Reading the interface of a minibinder for ribosomal protein uL18

The starting design is a 91-residue minibinder modeled against bacterial large ribosomal subunit protein uL18.

Target: MNVFRSNKNIYAQIIDDVEGVTLVSASTLDSAISDGNKTEQAAGVGKLVAERASEKNIKKVVFDRGGYLYHGRVQALADAARKSGLEF

Starting design: SIIMMIWEEADGRDGPPGRDAWSAPLSRRDNLWFRIEERGGRFFLRLEDARRPPEESILLAEAPSLEEAMRRAVRHARRYRAARLRALRAR

Predicted structure:
């Protein structure tokens, strides 16, 4: 039994960078994110942030994949966000 | 522009284990990363070069909340990328 197993939280935010404001966000700290392995939780965050974006009529975002190692949790999050309607 | 940014939680370097620290890349090519650490209820945004010691990092902002520190990182990233593009065009 383990209380936490070095689970590093992951956070996604969608920002209007002209106005400097966060439009929507989601993270593994959200109560809506259920149990699962690290990859499943990251996919949940991606789905949640995309759903919240859709509620505000946000469809297209810029995501600079070249800044990230595109594998593991980042890939799961991004793939789920795209599957949930976010365009990037 | 409307930008998506992803941050991953990391352990703090100068404090007890379990410190709230967050990192996100600025440029993998230039080995530049943002790091945010909480100290005394304030959030410190630093620019780190992954190939150099952390003590050589540059303080970019001190913010009252994690969200504000993250917003400042996005603004810095915009300025960095614009300057990078201008430098490439000048060649």
């Amino acid at each position: 039994m383990n209380v936490f197993r070095s689970n590093k939280n992951i956070y996604a935010q969608i920002i209007d960078d002209v106005e400097g404001v966060t439009l929507v966000s989601a993270s593994t700290l959200d109560s809506a994110i259920s149990d699962g392995n690290k990859t499943e939780q990251a996919a949940g965050v991606g789905k949640l942030v995309a759903e919240r974006a859709s509620e505000k009529n946000i469809k297209k975002v810029v995501f600079d994949r070249g800044g990230y190692l595109y594998h593991g949790r980042v890939q799961a999050l991004a793939d789920a966000a795209r599957k949930s309607g976010l365009e990037f | 522009s409307i930008i998506m940014m992803i941050w991953e939680e990391a352990d703090g370097r100068d404090g007890p284990p379990g410190r709230d620290a967050w990192s996100a890349p600025l440029s993998r090519r230039d080995n530049l990363w943002f790091r945010i650490e909480e100290r005394g209820g304030r959030f410190f945004l630093r620019l780190e070069d992954a190939r150099r010691p952390p003590e050589e990092s540059i303080l970019l902002a001190e913010a009252p909340s994690l969200e504000e520190a993250m917003r400042r990182a996005v603004r810095h990233a915009r300025r960095y990328r614009a300057a990078r593009l201008r430098a490439l065009r000048a060649r």

The binder's first strand pairs with a target strand through backbone hydrogen bonds, and its Ile2, Met4 and Ile6 rest on hydrophobic target residues. Its second strand, the following loop and a helix add flanking contacts. All structures here are computer models, and every binding outcome is a prediction drawn from them. Each round makes swaps in the reference, the best binder so far.

Q: Binder Met5 pairs its backbone with target Gln13, while Ile6 lies against target Ile10, Phe63, Tyr68, Val74 and Leu77. What does M5Y/I6Y do?

A: The predicted effect is strongly negative, with no reliable pose. Tyrosine may be too bulky for the hydrophobic pocket around position 6, though either swap could be responsible.

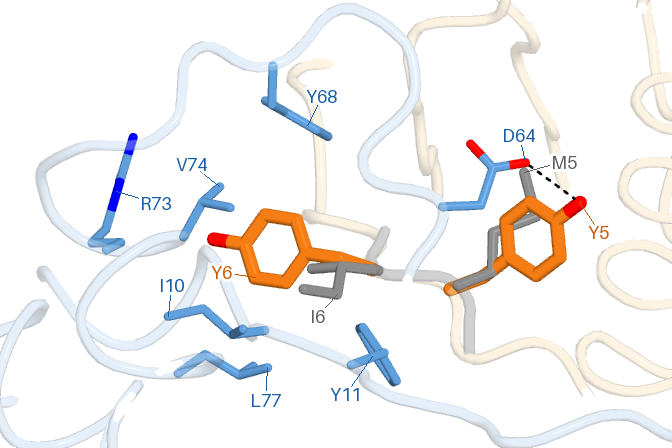
M5Y/I6Y near target Ile10, Tyr68, Val74 and Leu77, with old side chains gray, new ones orange and target residues blue. The close-ups each come from a single predicted structure, whose polar contacts are dashed; the text follows the consensus of the predictions, so the two can differ.

Q: Binder Met4 contacts target Ile14, Phe63 and Phe88. Binder Glu9, Pro25 and Val74 meet target Lys8/Asn9, Gly67/Tyr68 and Ile15, respectively. How does M4R/E9M/P25G/V74T fare?

A: It ranks far lower and has no dependable placement. Burying arginine's charge among hydrophobic residues is one plausible cost.

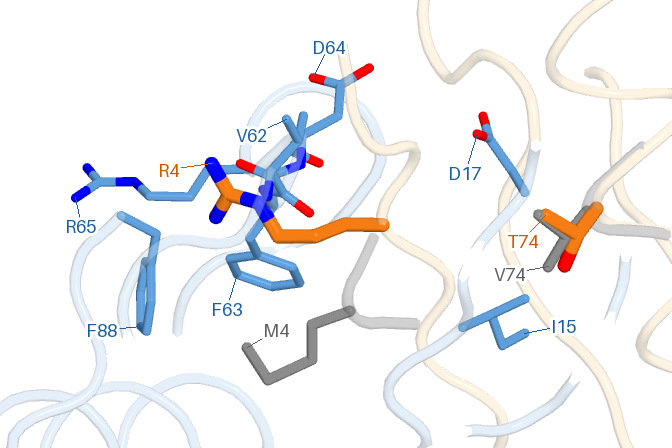
M4R and V74T overlaid on the reference pose, near target Ile15, Phe63 and Phe88.

Q: Binder Ile2 touches target Leu23 and Val61, and Glu9 hydrogen-bonds to target Asn9. Binder Arg28 meets target Gly67 and Leu69, and Arg75 grazes target Gly20. What follows from I2M/E9D/R28K/R75K?

A: Predicted binding is greatly reduced, and the docking is uncertain. Each swap preserves charge or hydrophobicity, so side-chain shape probably matters somewhere in this set.

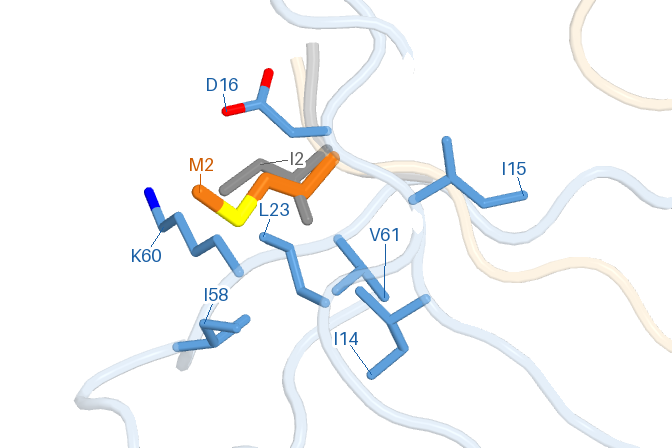
I2M beside target Leu23, Ile58 and Val61.

Q: Binder Trp22 covers target Asn9 and Tyr11, while Arg78 brushes target Asp17 and Val18. What about W22Q/R78Y?

A: The pair is predicted to be deleterious. Gln22 keeps only the target Tyr11 contact, and Tyr78 hardly reaches target Asp17. These modest changes leave the cause unclear.

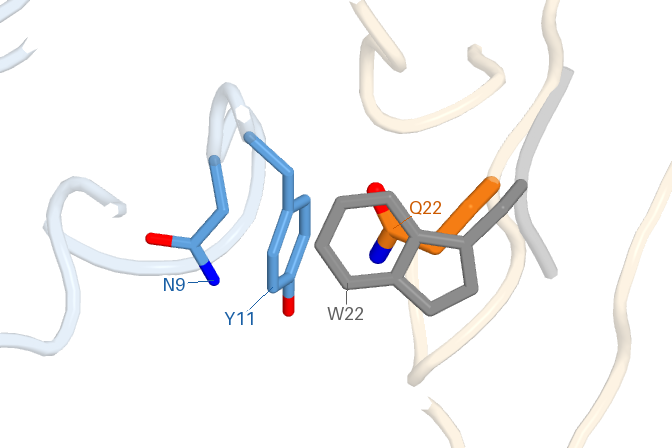
W22Q beside target Asn9 and Tyr11.

Q: Binder Met4 and Ile6 flank target Phe63, Met5 pairs with target Gln13, and Arg78 skims target Asp17. How does M4L/M5L/I6Y/R78K compare?

A: It ranks lower. Both leucines add contacts and Lys78 forms a salt bridge with target Asp17, but Tyr6 loses target Phe63, and binder Trp7 loses its side-chain contacts with target Tyr11 and Gln13. Tyrosine may unseat this stretch of strand.

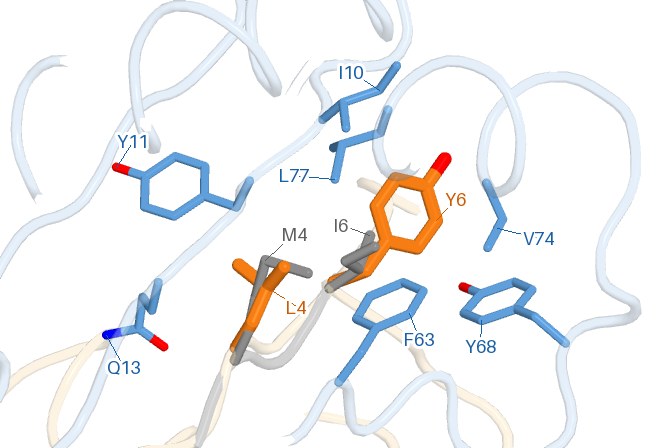
M4L and I6Y near target Ile10, Phe63, Val74 and Leu77.

Q: Binder Ser1 makes a backbone bond to target Asp17, and Arg28 lies on target Gly67 and Leu69. What does S1M/R28A do?

A: Predicted binding is essentially unchanged. Met1 keeps the bond and reaches target Val62, while Ala28 only grazes target Gly66 and Gly67. The arginine seems dispensable.

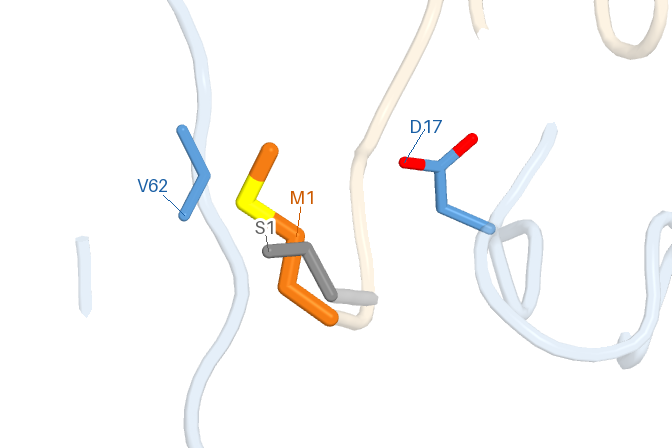
S1M beside target Asp17 and Val62.

Q: Binder Ile3 pairs with target Ile15 and touches Asp17, while binder Pro25 rests on target Gly67 and Tyr68. How does I3M/P25H fare?

A: It is predicted to be neutral. Met3 retains its contacts and adds target Val62, whereas His25 makes no lasting contact. The proline's contacts may count for little, or the changes may cancel.

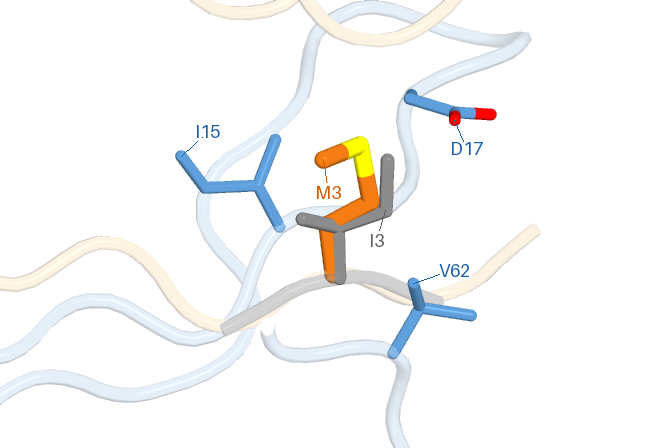
I3M near target Ile15, Asp17 and Val62.

Q: Binder Arg28 contacts target Gly67 and Leu69, while Glu67 on the binder helix has no regular partner. What comes of R28Q/E67G?

A: The variant ranks about level. Gln28 still touches target Gly67, and binder position 67 stays out of contact. Again, position 28 appears not to need a charge.

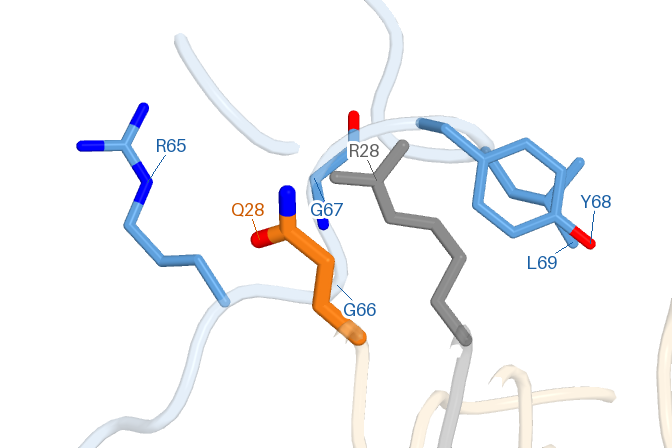
R28Q beside target Gly67 and Leu69.

Q: Binder Trp7 lies on target Tyr11 and hydrogen-bonds to Gln13, and binder Met70 touches both. Binder Ser1 bonds to target Asp17, and Pro25 meets target Gly67 and Tyr68. What about S1Q/W7F/P25V/M70N?

A: The predicted effect is sharply negative, leaving no trustworthy pose. Phenylalanine lacks tryptophan's hydrogen-bond donor and asparagine is less hydrophobic than methionine, so the fit over target Tyr11 and Gln13 may suffer.

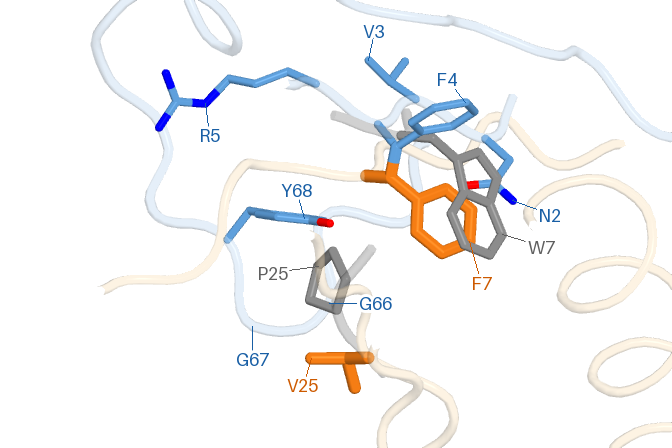
W7F and P25V, with target Phe4, Arg5, Gly67 and Tyr68.

Q: Binder Ile3 meets target Ile15 and Asp17, while binder Ala10, Ser23 and Trp33 have no persistent target contacts. What does I3V/A10V/S23I/W33L do?

A: Predicted binding is improved, making this the reference. Val3 keeps the same contacts, Val10 brushes target Lys8, and Ile23 and Leu33 stay clear. The contacts explain little, but added β-branched residues might stabilize the binder's strands.

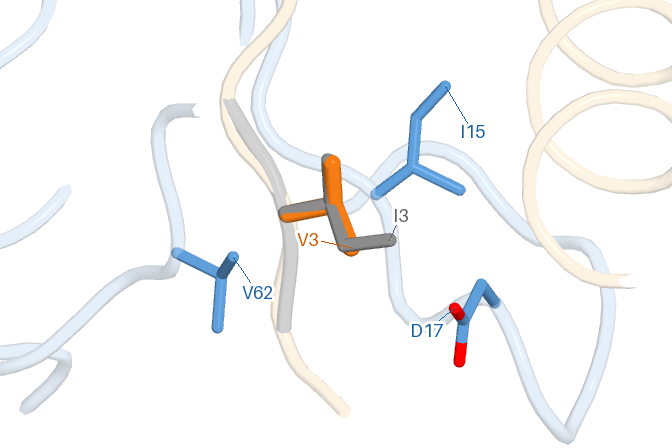
I3V near target Ile15, Asp17 and Val62.

Q: Binder Ser1 hydrogen-bonds with target Asp17, and Ala24 lightly touches target Tyr68. How does S1T/A24R compare?

A: It ranks lower, although Thr1 reaches target Val62 and Arg24 forms a salt bridge with target Asp64. Binder Ile6 loses a backbone bond to target Tyr68, but the contacts offer no clear explanation.

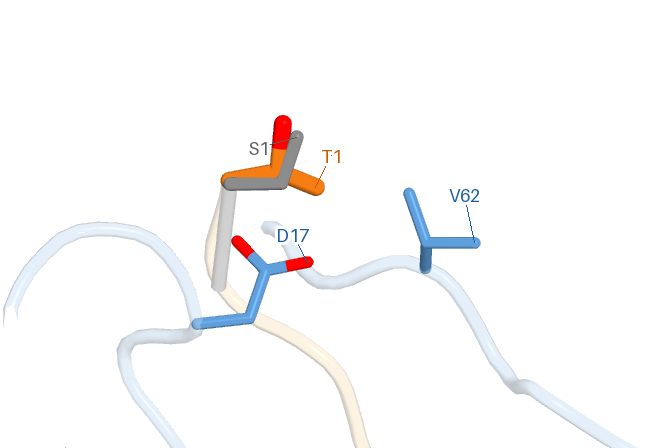
S1T beside target Asp17 and Val62.

Q: Binder Met5 pairs with target Gln13, while Glu9 touches target Lys8 and hydrogen-bonds to Asn9. What follows from M5V/E9D?

A: The predicted effect is negative. Val5 preserves the pairing, and Asp9 keeps its bonds while adding contacts with target Lys8 and Tyr11. The shorter acid may bond at a less comfortable geometry, though its effect is not isolated.

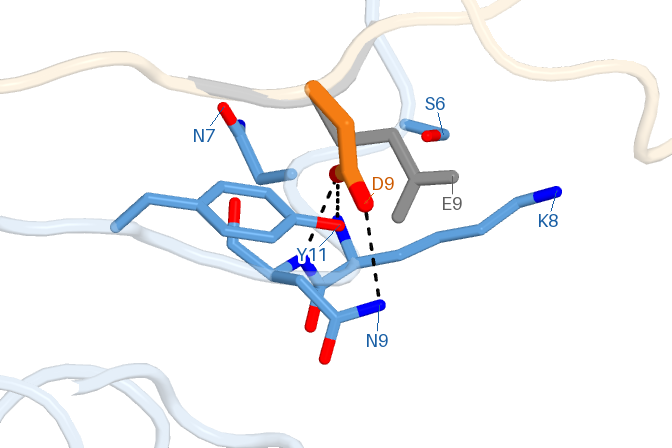
E9D near target Lys8, Asn9 and Tyr11.

Q: Binder Met5 pairs with target Gln13, and in this reference binder Glu67 hydrogen-bonds to target Thr22. What does M5R/E67D do?

A: The pair is predicted to be beneficial and becomes the reference. The pose shifts: Arg5 lies against target Ile15, Asp67 lets go of the target, and binder Trp7 regains contact with target Tyr11. Arginine's long aliphatic stem may suit this spot, but either swap could drive the gain.

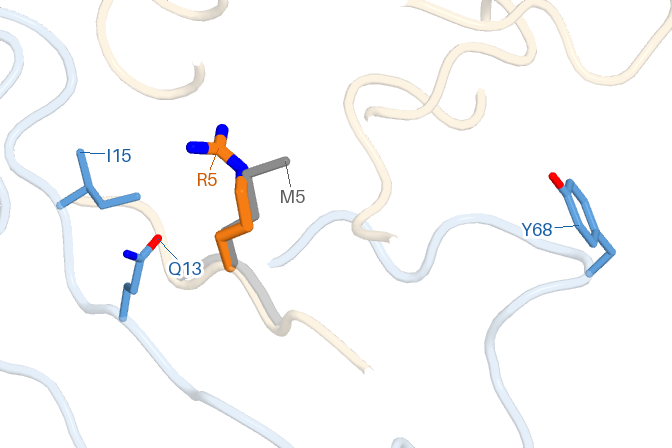
M5R near target Gln13, Ile15 and Tyr68.

Q: Binder Ile6 fills the pocket by target Phe63, and Glu9 bonds to target Asn9. Binder Ala50 touches target Tyr68, and Arg81 forms a salt bridge with target Asp17. How does I6K/E9F/A50G/R81K fare?

A: It ranks far lower, without a credible pose. Lysine would bring charge into a hydrophobic pocket, and phenylalanine cannot supply glutamate's side-chain hydrogen bonds. Both are likely costs.

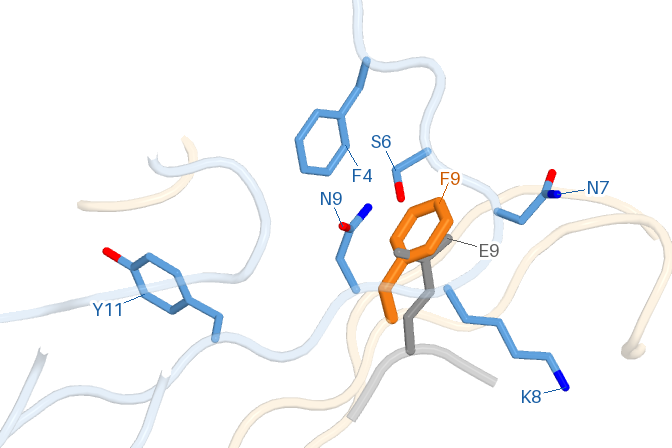
E9F near target Lys8, Asn9 and Tyr11.

Q: Binder Trp22 hydrogen-bonds to target Tyr11, while Arg78 bonds to the backbone of target Val18 and touches Glu19. What about W22T/R78A?

A: The predicted effect is positive, so this becomes the reference. Thr22 still touches target Tyr11, binder Glu9 gains a hydrogen bond to it, and Ala78 sits against target Asp17. Smaller side chains may allow a closer fit, though the credit cannot be divided.

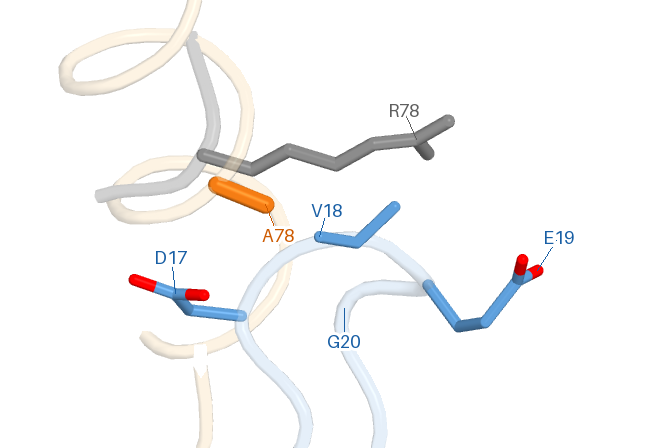
R78A beside target Asp17, Val18 and Glu19.

Q: Binder Ile6 contacts target Ile10, Phe63, Val74 and Leu77, and Ala78 rests on target Asp17. What does I6F/A78G do?

A: Predicted binding is greatly reduced. Phe6 loses target Phe63, as tyrosine did, suggesting that rings fit this pocket poorly. Gly78 scarcely touches target Asp17 and may also loosen the helix.

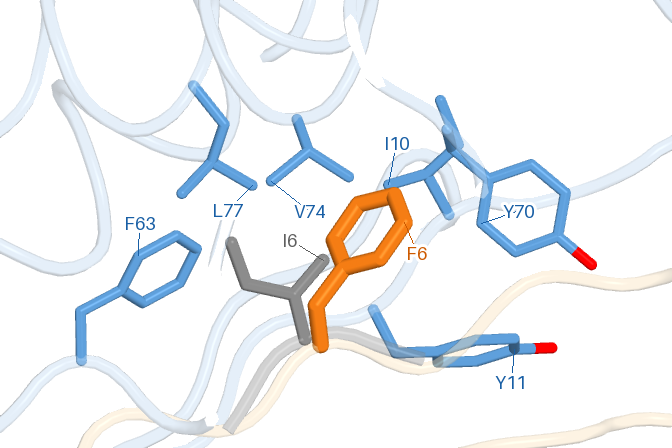
I6F near target Ile10, Phe63, Val74 and Leu77.

Q: Binder Val3 pairs with target Ile15, and both Val3 and Arg81 contact target Asp17, the latter through a salt bridge. Binder Pro25 and Ser27 lack stable target contacts. How does V3Q/P25E/S27A/R81Q compare?

A: It is predicted to be strongly deleterious, with no settled pose. Removing the salt bridge and making position 3 polar are plausible causes.

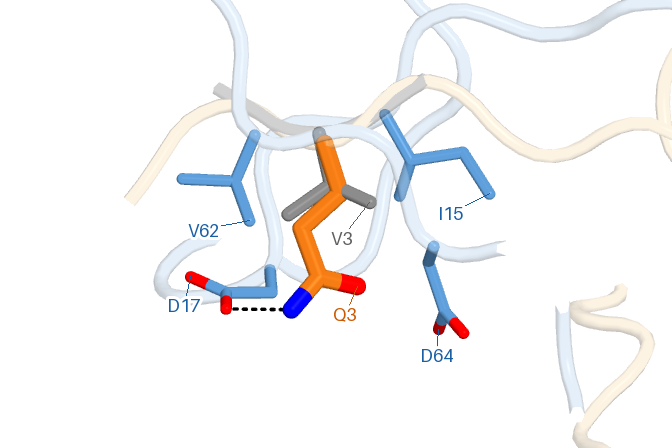
V3Q near target Ile15, Asp17 and Val62.

Q: On the binder helix, Leu66 touches target Tyr11 and Ala78 touches target Asp17. What comes of L66A/A78E?

A: The variant ranks far lower. Ala66 no longer reaches target Tyr11, and Glu78 lies against target Gly20 instead of Asp17. Lost hydrophobic contact and repulsion from the acidic target loop could both contribute.

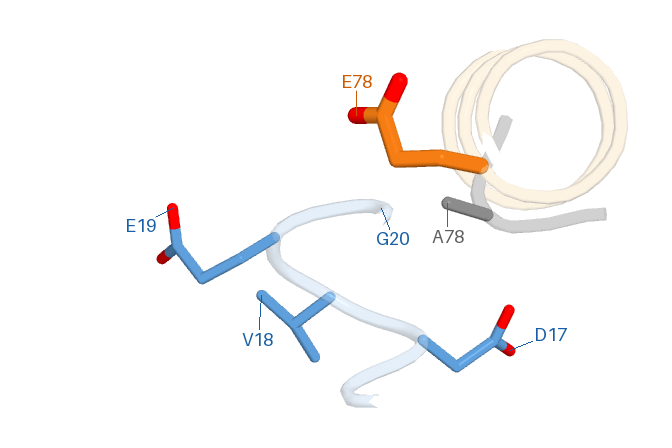
A78E beside target Asp17, Glu19 and Gly20.

Q: Binder Trp7 lies over target Tyr11 and Gln13, hydrogen-bonding to the latter, while binder Arg28 touches target Gly66 and Gly67. What does W7Q/R28K do?

A: The predicted effect is strongly negative, and the binder's placement is uncertain. Losing the broad indole ring is the likelier cause, since position 28 accepted alanine and glutamine. However, the earlier variant with Lys28 also ranked far lower.

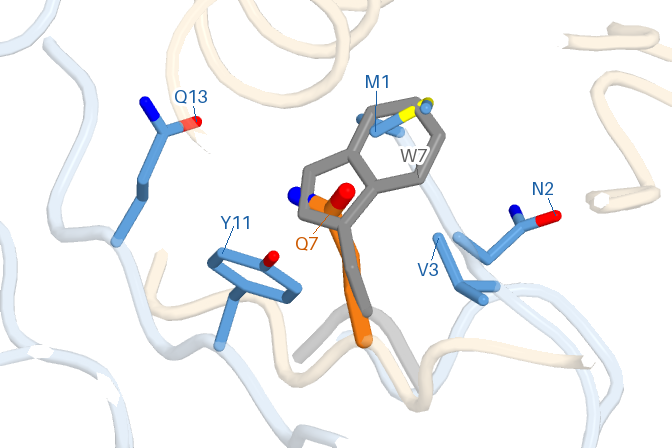
W7Q near target Tyr11 and Gln13.

The best design overall carries I3V/M5R/A10V/W22T/S23I/W33L/E67D/R78A. It ranks far higher than the start in predicted binding, and its interface is modeled with confidence.

Final design: SIVMRIWEEVDGRDGPPGRDATIAPLSRRDNLLFRIEERGGRFFLRLEDARRPPEESILLAEAPSLDEAMRRAVRHAARYRAARLRALRAR

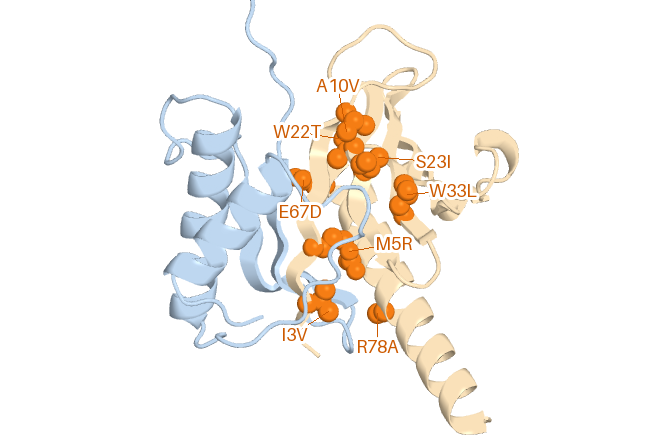
The final complex, with the target pale blue, the binder pale orange and side chains that differ from the start as orange spheres.

The predictions favor a binder whose first strand pairs with the target from Asn9 to Asp17 and at Val62. Binder Ile2, Met4 and Ile6 supply nonpolar, nonaromatic side chains for the hydrophobic surface around target Val61, Phe63, Leu77 and Phe88. On the strand's other face, the favored residues are valine at 3, arginine at 5 against target Ile15, tryptophan at 7 over target Tyr11 and Gln13, and glutamate at 9 bonding to target Asn9 and Tyr11.

Around this strand, the best model places binder Thr22, Leu66 and Met70 against target Tyr11 and binder Val74 against target Ile15. Target Asp17 meets a small Ala78 and a positively charged Arg81 from the binder helix.

The predictions argue against rings at binder position 6, charges at 4 or 6, replacing Trp7 or Glu9, and glycine or glutamate at 78. Extra contacts alone do not ensure a higher rank. Because swaps always come in groups, each of these preferences remains an inference.